The target is a DUF2023 domain-containing protein from the FCB group.

Target sequence: MNVFLHHIYEYEKGIRKLVLHTLHKKHEEFVINRLKSCDIPYIIQYLDNDRFNVFFGNELCIATLERIGNKPLNRFSPEEDFILGIMLGYDRLIQCERYLKTSNKKEKQNESFDKLRINNRKYAVNG

Starting binder sequence: NRLDRLERFLEELLESVRRSMRMERRKGDEDGLEELRDFFRMLMEPLEQVREMKRRAEAEEAQ

Predicted starting complex, target first:
């Protein structure tokens, strides 16, 4: 929880544009209530166990993630993964190098780009 | 090939941002426009890096 609160501070200071945390579901209510009280856009992604990912930050970053679609991170295309890394604040040279080293160039057959292009809400729908 | 795909992906996102900037400008929403400019800049930097890498790869092939 201290890391989560510190990342909220960093976002509010403009140091980070997008934050990703993996947290145990027991923290879900606290996390959502805190993000709502701070008026911070977010997405919740439940994992297969008692954990969830929360993405929070700039509304444009969140909207971009929504256009990519609600899917596990391991189903992101290399291009989608690149953009996520950039939004998370990783170095662009490192992200370019990572992109070129990808051995699985075309594994994202389960997601259509038509679904990714549906523009949608700025905030998560269910708080 | 791979860099071409990434370049097109980034250009497509930038086109979407540019359209949104035009809409915010018409509405007179200065805060929204400034936010879109920052996002545009965030995408332009990696796009320029990709273009640089493509130019270098082309130059090496010409040797």
């Amino acid at each position: 929880m201290n890391v989560f609160l510190h990342h909220i501070y960093e976002y509010e200071k403009g140091i980070r544009k997008l934050v990703l945390h993996t947290l145990h579901k027991k923290h879900e209510e606290f996390v959502i209530n805190r993000l709502k009280s701070c008026d911070i856009p977010y997405i919740i992604q439940y994992l297969d166990n008692d954990r969830f990912n929360v993405f929070f930050g700039n509304e444009l970053c969140i909207a971009t993630l929504e256009r990519i679609g609600n899917k596990p991170l391991n189903r992101f295309s290399p291009e989608e993964d690149f953009i996520l890394g950039i939004m998370l604040g990783y170095d662009r040279l490192i992200q370019c190098e990572r992109y070129l080293k990808t051995s699985n160039k075309k594994e994202k057959q389960n997601e259509s780009f038509d679904k990714l292009r549906i523009n949608n809400r700025k905030y998560a729908v269910n708080g | 090939n791979r860099l071409d795909r990434l370049e097109r992906f980034l250009e497509e996102l930038l086109e979407s941002v540019r359209r949104s900037m035009r809409m915010e400008r018409r509405k007179g929403d200065e805060d929204g426009l400034e936010e879109l400019r920052d996002f545009f800049r965030m995408l332009m930097e990696p796009l320029e890096q990709v273009r640089e890498m493509k130019r270098r790869a082309e130059a090496e092939e010409a040797q």

All structures and binding effects described here are computed, not measured.

What happens with the swaps L3H and R5N in the binder's first helix, where L3 rests against target L100 and R5 forms a salt bridge with target E79? The predicted effect is strongly negative, so the starting binder remains the working design. The binder shifts, and neither new residue holds a contact. Giving up both a hydrophobic contact and a charge pair probably explains the loss.

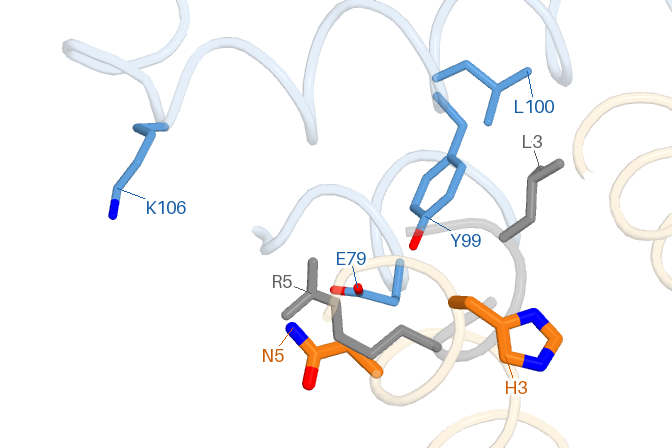
R5N and L3H, with old side chains gray, new ones orange, and target E79, Y99 and L100 blue. Dashes in these pictures mark polar contacts in a single prediction; the text counts only contacts that most of the models share.

How about E12Y with F39Q, when E12 has no lasting partner and F39, on the second helix, lies against target L60, C61 and M87? This candidate is computed to be highly unfavorable and cannot be placed reliably. Polar glutamine may suit that hydrophobic patch poorly, though E12Y could contribute.

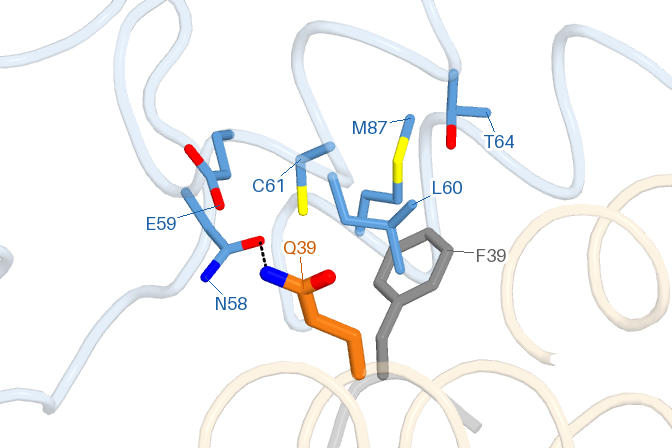
F39Q near target L60, C61 and M87.

What if F39L changes the same patch, alongside E12S and L13D, which replaces a leucine touching target R67 and I83? The trio is expected to hurt badly, and no dependable binding arrangement emerges. A charge beside an isoleucine and the loss of the aromatic ring are both plausible causes.

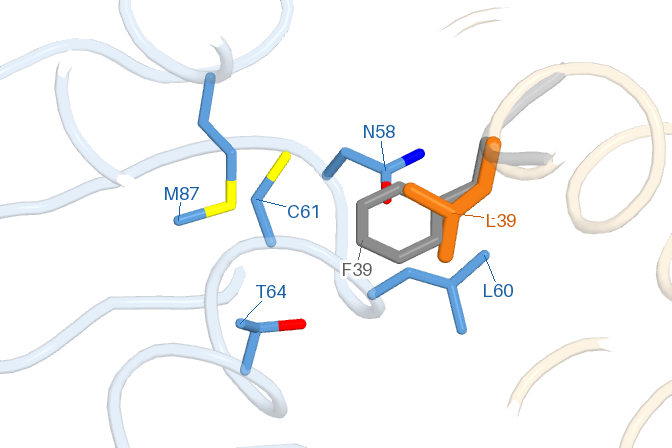
F39L, overlaid on the earlier design's pose, near target L60, C61 and M87.

How do L3A and L6I fare, with L3 touching target L100 and L6 nestled among target E79, F82 and Y99? They are predicted to weaken binding greatly, leaving the binder's position uncertain. Both stay nonpolar, so shape may matter: alanine has less reach, and isoleucine branches closer to the backbone.

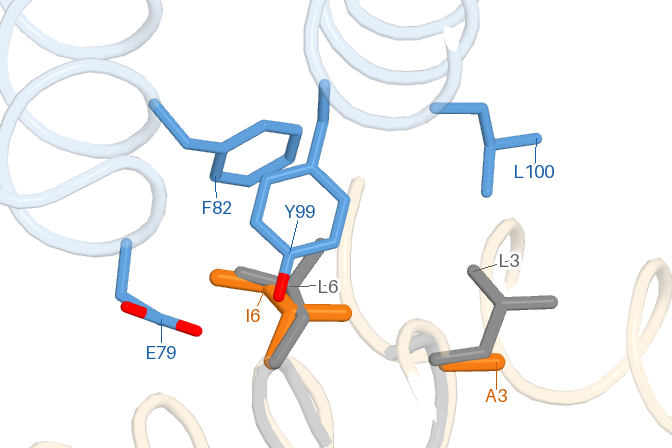
L6I and L3A, overlaid on the earlier design's pose, near target F82, Y99 and L100.

What about L3K, again beside target L100, with S16I, where serine hydrogen-bonds to target R67? The pair is computed to be very unfavorable. K3 still meets target L100, but I16 finds no partner, and binder L6 and L10 lose target E79 and I83, respectively. The missing hydrogen bond and altered packing may share the blame.

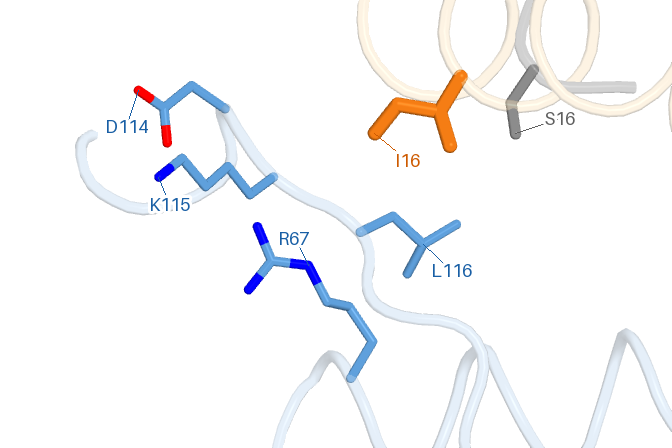
S16I near target R67, D114 and L116.

What follows from L6D, at the site among target E79, F82 and Y99, plus E12L at an unengaged position? The predicted effect is sharply negative, with no trustworthy placement. Aspartate would bring negative charge next to a glutamate and aromatic rings, a likely mismatch.

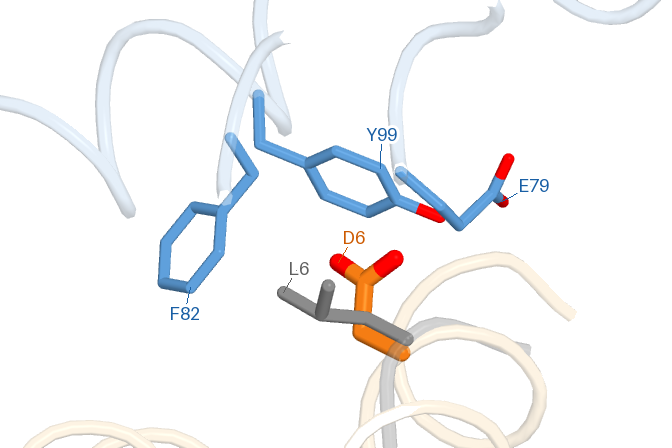
L6D, overlaid on the earlier design's pose, near target E79, F82 and Y99.

How does the second helix respond to E35A and M53V, where E35 sits near target E59 and M53 touches target C96 and L100? This candidate is predicted to strengthen binding and becomes the working design. A35 only grazes target L60 and I118, and V53 brushes target L93. The binder shifts: S16 loses its hydrogen bond, while L3 reaches target Y99, R5 the backbone of target K108, and F9 target N110. Relief of repulsion between the glutamates is a plausible reason, although neither swap is tested alone.

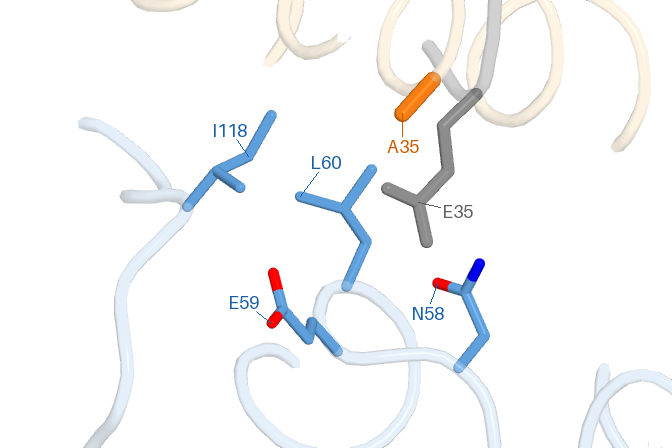
E35A near target E59, L60 and I118.

What do F9E and M42L do, now that F9 spans target E79, E80, I83, N110 and F113, and M42 meets target K17 and M87? They are expected to hurt considerably. In a shifted pose, E9 keeps only target E79, and L42 touches target I86. Trading a broad ring for an acid beside other acids is probably costly.

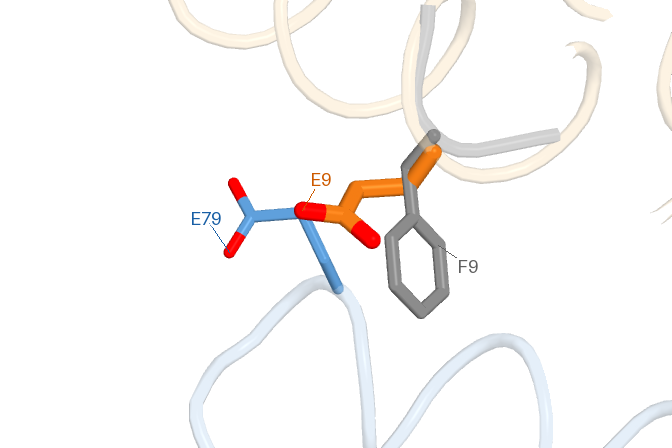
F9E beside target E79, with the old binder overlaid on the new pose.

What comes of L36F and L43F, where L36 contacts target L60 and I118 and L43 just reaches target I83? Predicted binding is about unchanged, and the swaps are not kept. F36 adds target L116 and R117, and F43 lies against target I83, I86 and M87. The contacts do not explain why this extra packing brings no gain.

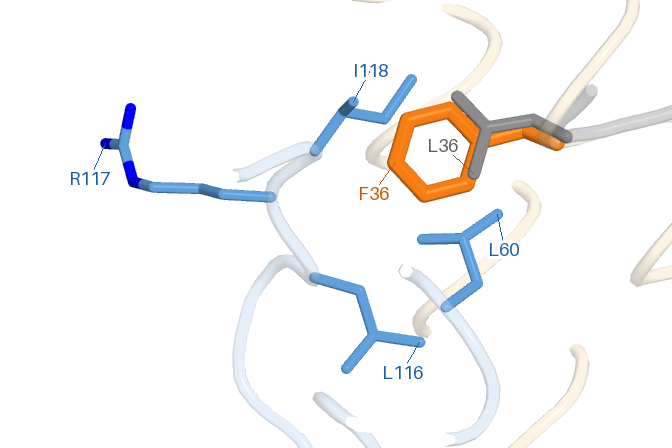
L36F among target L60, L116, R117 and I118.

What if F39L, at target L60, C61 and M87, comes with E12L and R19V, when E12 merely brushes target F113 and R19 skims target F113 and D114? The combination is computed to be strongly unfavorable, and its placement is unreliable. Since the other old residues touch so little, leucine may be an inadequate substitute for the F39 ring.

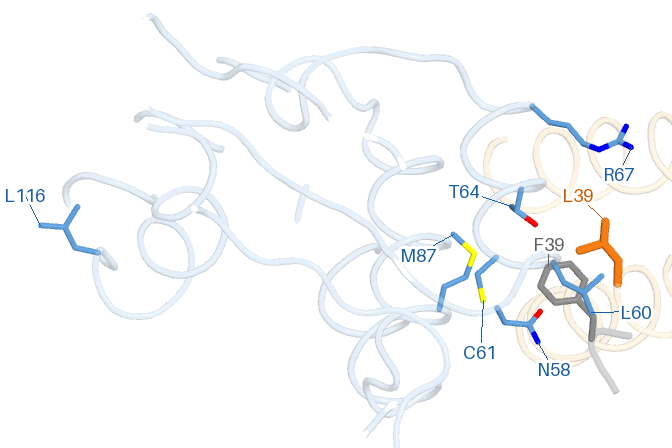
F39L near target L60, C61, T64 and M87.

How do F40H, P46A and A57V play out, when only P46 holds contacts, with target F82 and I86? The predicted effect is positive, and all three join the working design. A46 keeps the same partners, H40 and V57 remain unengaged, and binder M42 gains target I86 while V50 gains target F82. Removing a proline may let the helix settle more evenly, but the credit cannot be separated from the other swaps.

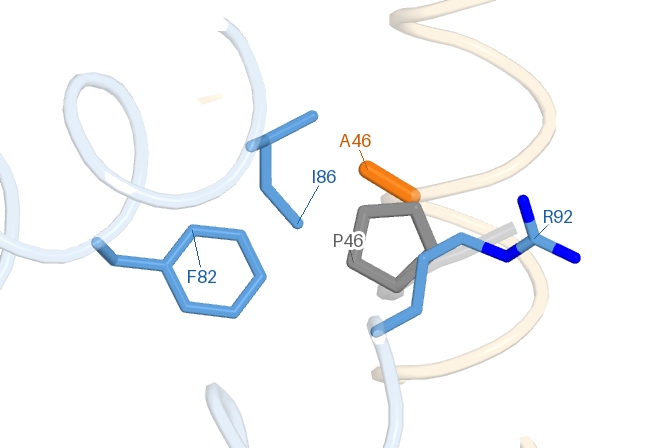
P46A near target F82, I86 and R92.

What about R2D and R5L, where R2 hydrogen-bonds to target Y99 and S103, and R5 pairs with target E79 and touches target E107? They are predicted to weaken binding substantially. The binder moves, D2 retains only its backbone hydrogen bond to target Y99, and L5 scarcely reaches target E79 and Y99. The arginines' lost polar interactions are the likely cost.

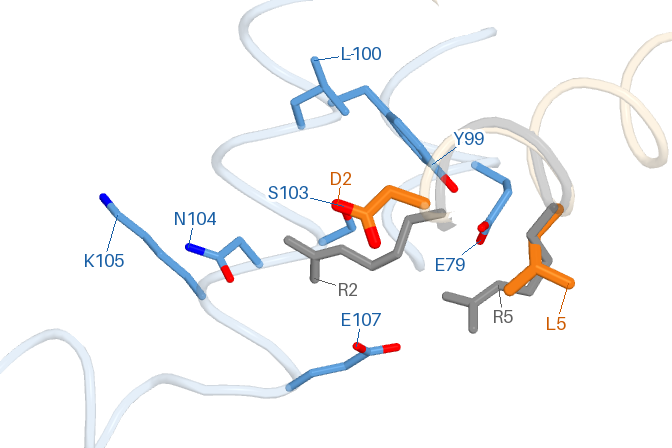
R2D and R5L near target E79, Y99, S103 and E107.

What happens with M42E and Q49T, when M42 covers target K17, I86 and M87, and Q49 lies along target R92, L93 and C96? This candidate is expected to hurt a great deal. E42 forms a salt bridge with target K17, and T49 touches and hydrogen-bonds to target R92, but their other partners are gone, and F39 loses target C61. The new polar bonds apparently cannot repay the lost packing.

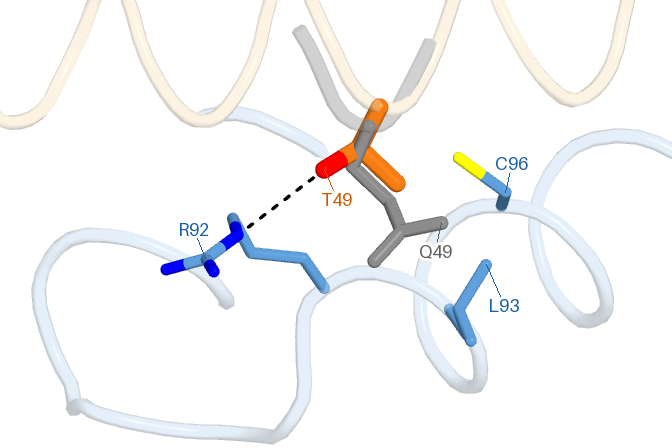
Q49T near target R92, L93 and C96.

How about D29N, in a loop with no stable target contact, and E45A, where glutamate forms a salt bridge with target R92? The computed effect is roughly neutral, so the working design stays. A45 still touches target R92, while R2 loses its hydrogen bond to target S103. The salt bridge seems to contribute little, perhaps because water competes for its charges.

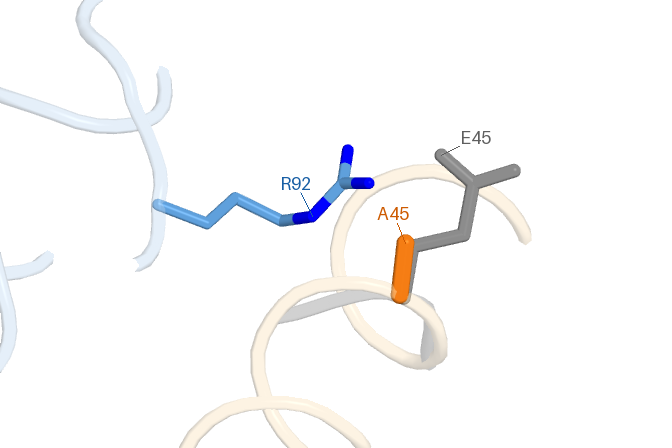
E45A beside target R92.

What results from R2S, where arginine bonds to the backbone of target S103, and Q49H, where glutamine meets target R92, L93 and C96? The predicted effect is heavily negative. The pose changes, and S2 hydrogen-bonds to target Y99 and S103, but H49 reaches only target R92. As with threonine, losing target L93 and C96 may matter, though so may losing the arginine.

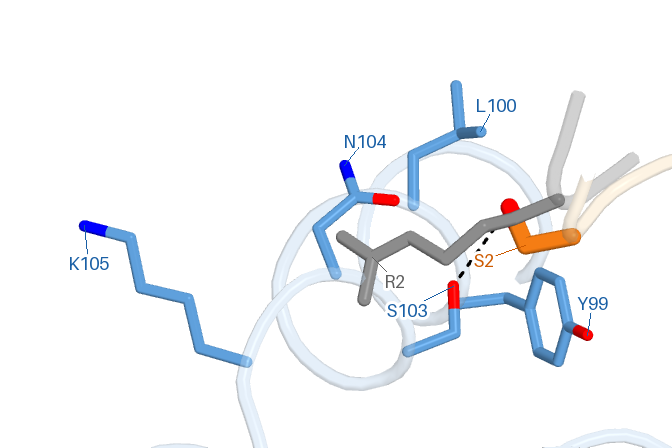
R2S near target Y99 and S103.

How do R5Y and L36F fare, with R5 engaging target E79 and E107, and L36 touching target L60? They are computed to be unfavorable. F36 keeps its partner, and Y5 leans on target E79 while hydrogen-bonding to the backbone of target Q109 and N110. The binder shifts, and F9 loses target E80. Because L36F appeared in a neutral candidate, the missing salt bridge is the likelier cause.

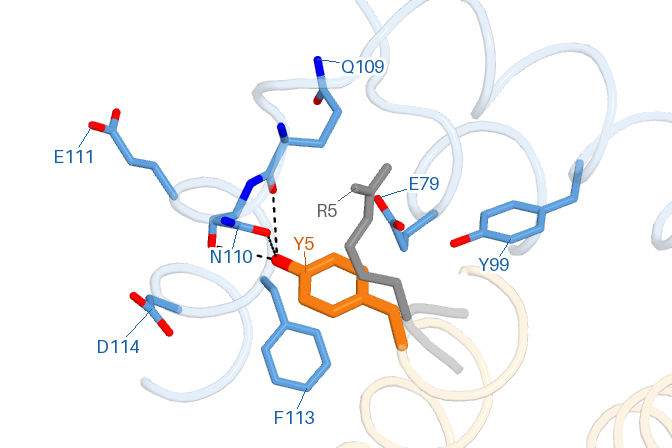
R5Y near target E79, Q109 and N110.

What if F9K replaces the ring against target E79, E80, I83 and F113, while E24L changes a residue without partners? The pair is predicted to weaken binding. K9 touches only target E79, and L24 stays unengaged. Even a charge suited to the nearby acids seems unable to replace the ring's coverage.

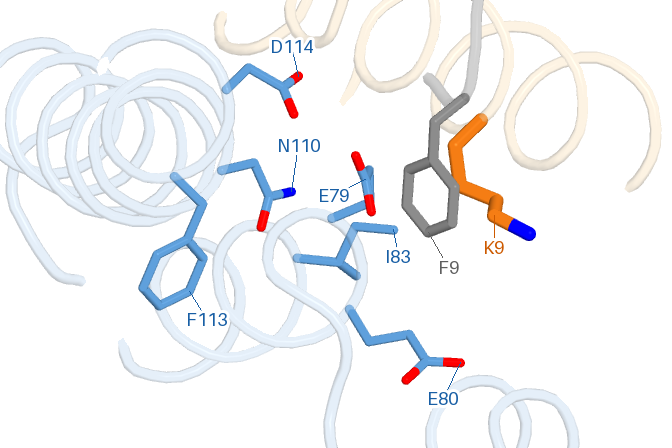
F9K near target E79, E80, I83 and F113.

What do L6Y and V50F bring, when both old residues touch target F82, and L6 also meets target E79 and Y99? They are expected to hurt severely, and the complex has no credible predicted arrangement. The larger rings may crowd a site already filled by smaller side chains.

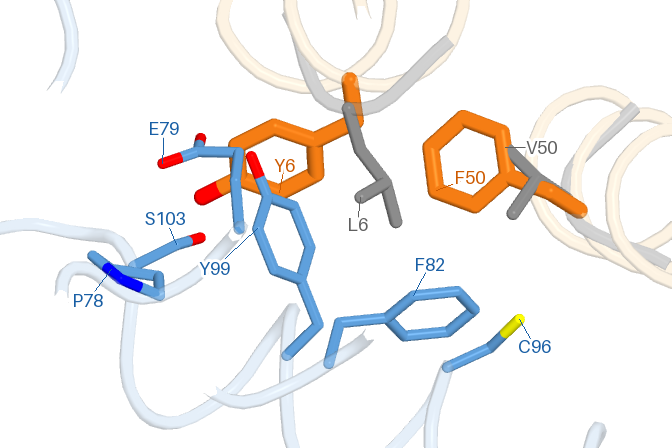
L6Y and V50F, overlaid on the earlier design's pose, near target E79, F82 and Y99.

What about F9L and L13I, where both old residues contact target I83, and F9 also covers target E79, E80 and F113? The swaps are computed to be highly unfavorable. I13 keeps target I83 and binder L10 gains it, but L9 holds only target E79. Glutamate and lysine showed the same retreat, suggesting that position 9 needs aromatic breadth more than hydrophobicity alone.

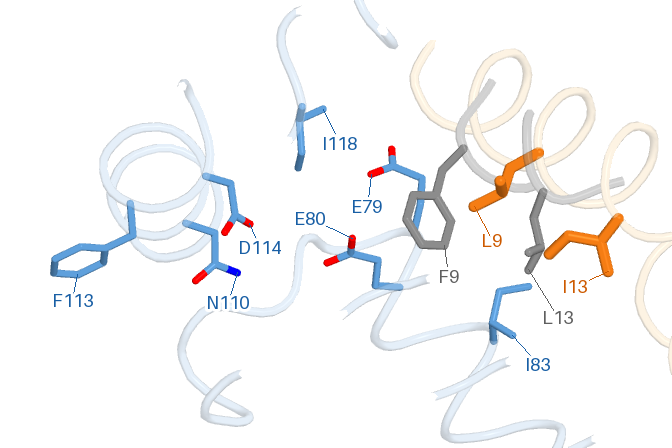
F9L and L13I near target E79, E80, I83 and F113.

The best design overall carries E35A, F40H, P46A, M53V and A57V, and is predicted to bind far better than the starting binder, with a confidently modelled interface.

Final sequence: NRLDRLERFLEELLESVRRSMRMERRKGDEDGLEALRDFHRMLMEALEQVREVKRRVEAEEAQ

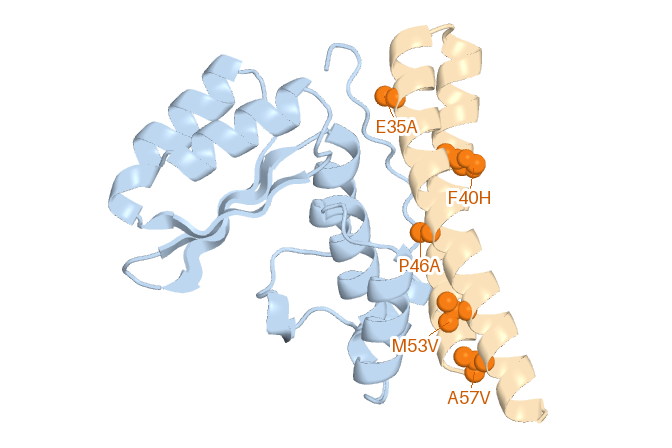
The final complex, with the target pale blue, the binder pale orange, and side chains that differ from the start as orange spheres.

The predictions favor two helices covering the target's hydrophobic surface around F82, I83, I86 and M87. On the binder's first helix, they favor leucines at 3, 6 and 13, and a phenylalanine at 9 reaching target I83 and F113. Arginines at 2 and 5 supply polar links to target S103 and E79, respectively.

On the second helix, they favor phenylalanine at 39 against target L60, C61 and M87, methionine at 42 against target I86 and M87, and glutamine at 49 reaching target L93 and C96. Alanines at 35 and 46 appear preferable to an acid and a proline, though each arrived with other swaps. Positions 36 and 43 seem to tolerate a ring, and the charge at 45 looks dispensable.

Since every candidate combines swaps, these preferences are inferences. The predictions argue against charges in place of the central hydrophobic residues, leucine in place of either key phenylalanine, added bulk at 6 and 50 together, and polar bonds gained at the expense of packing.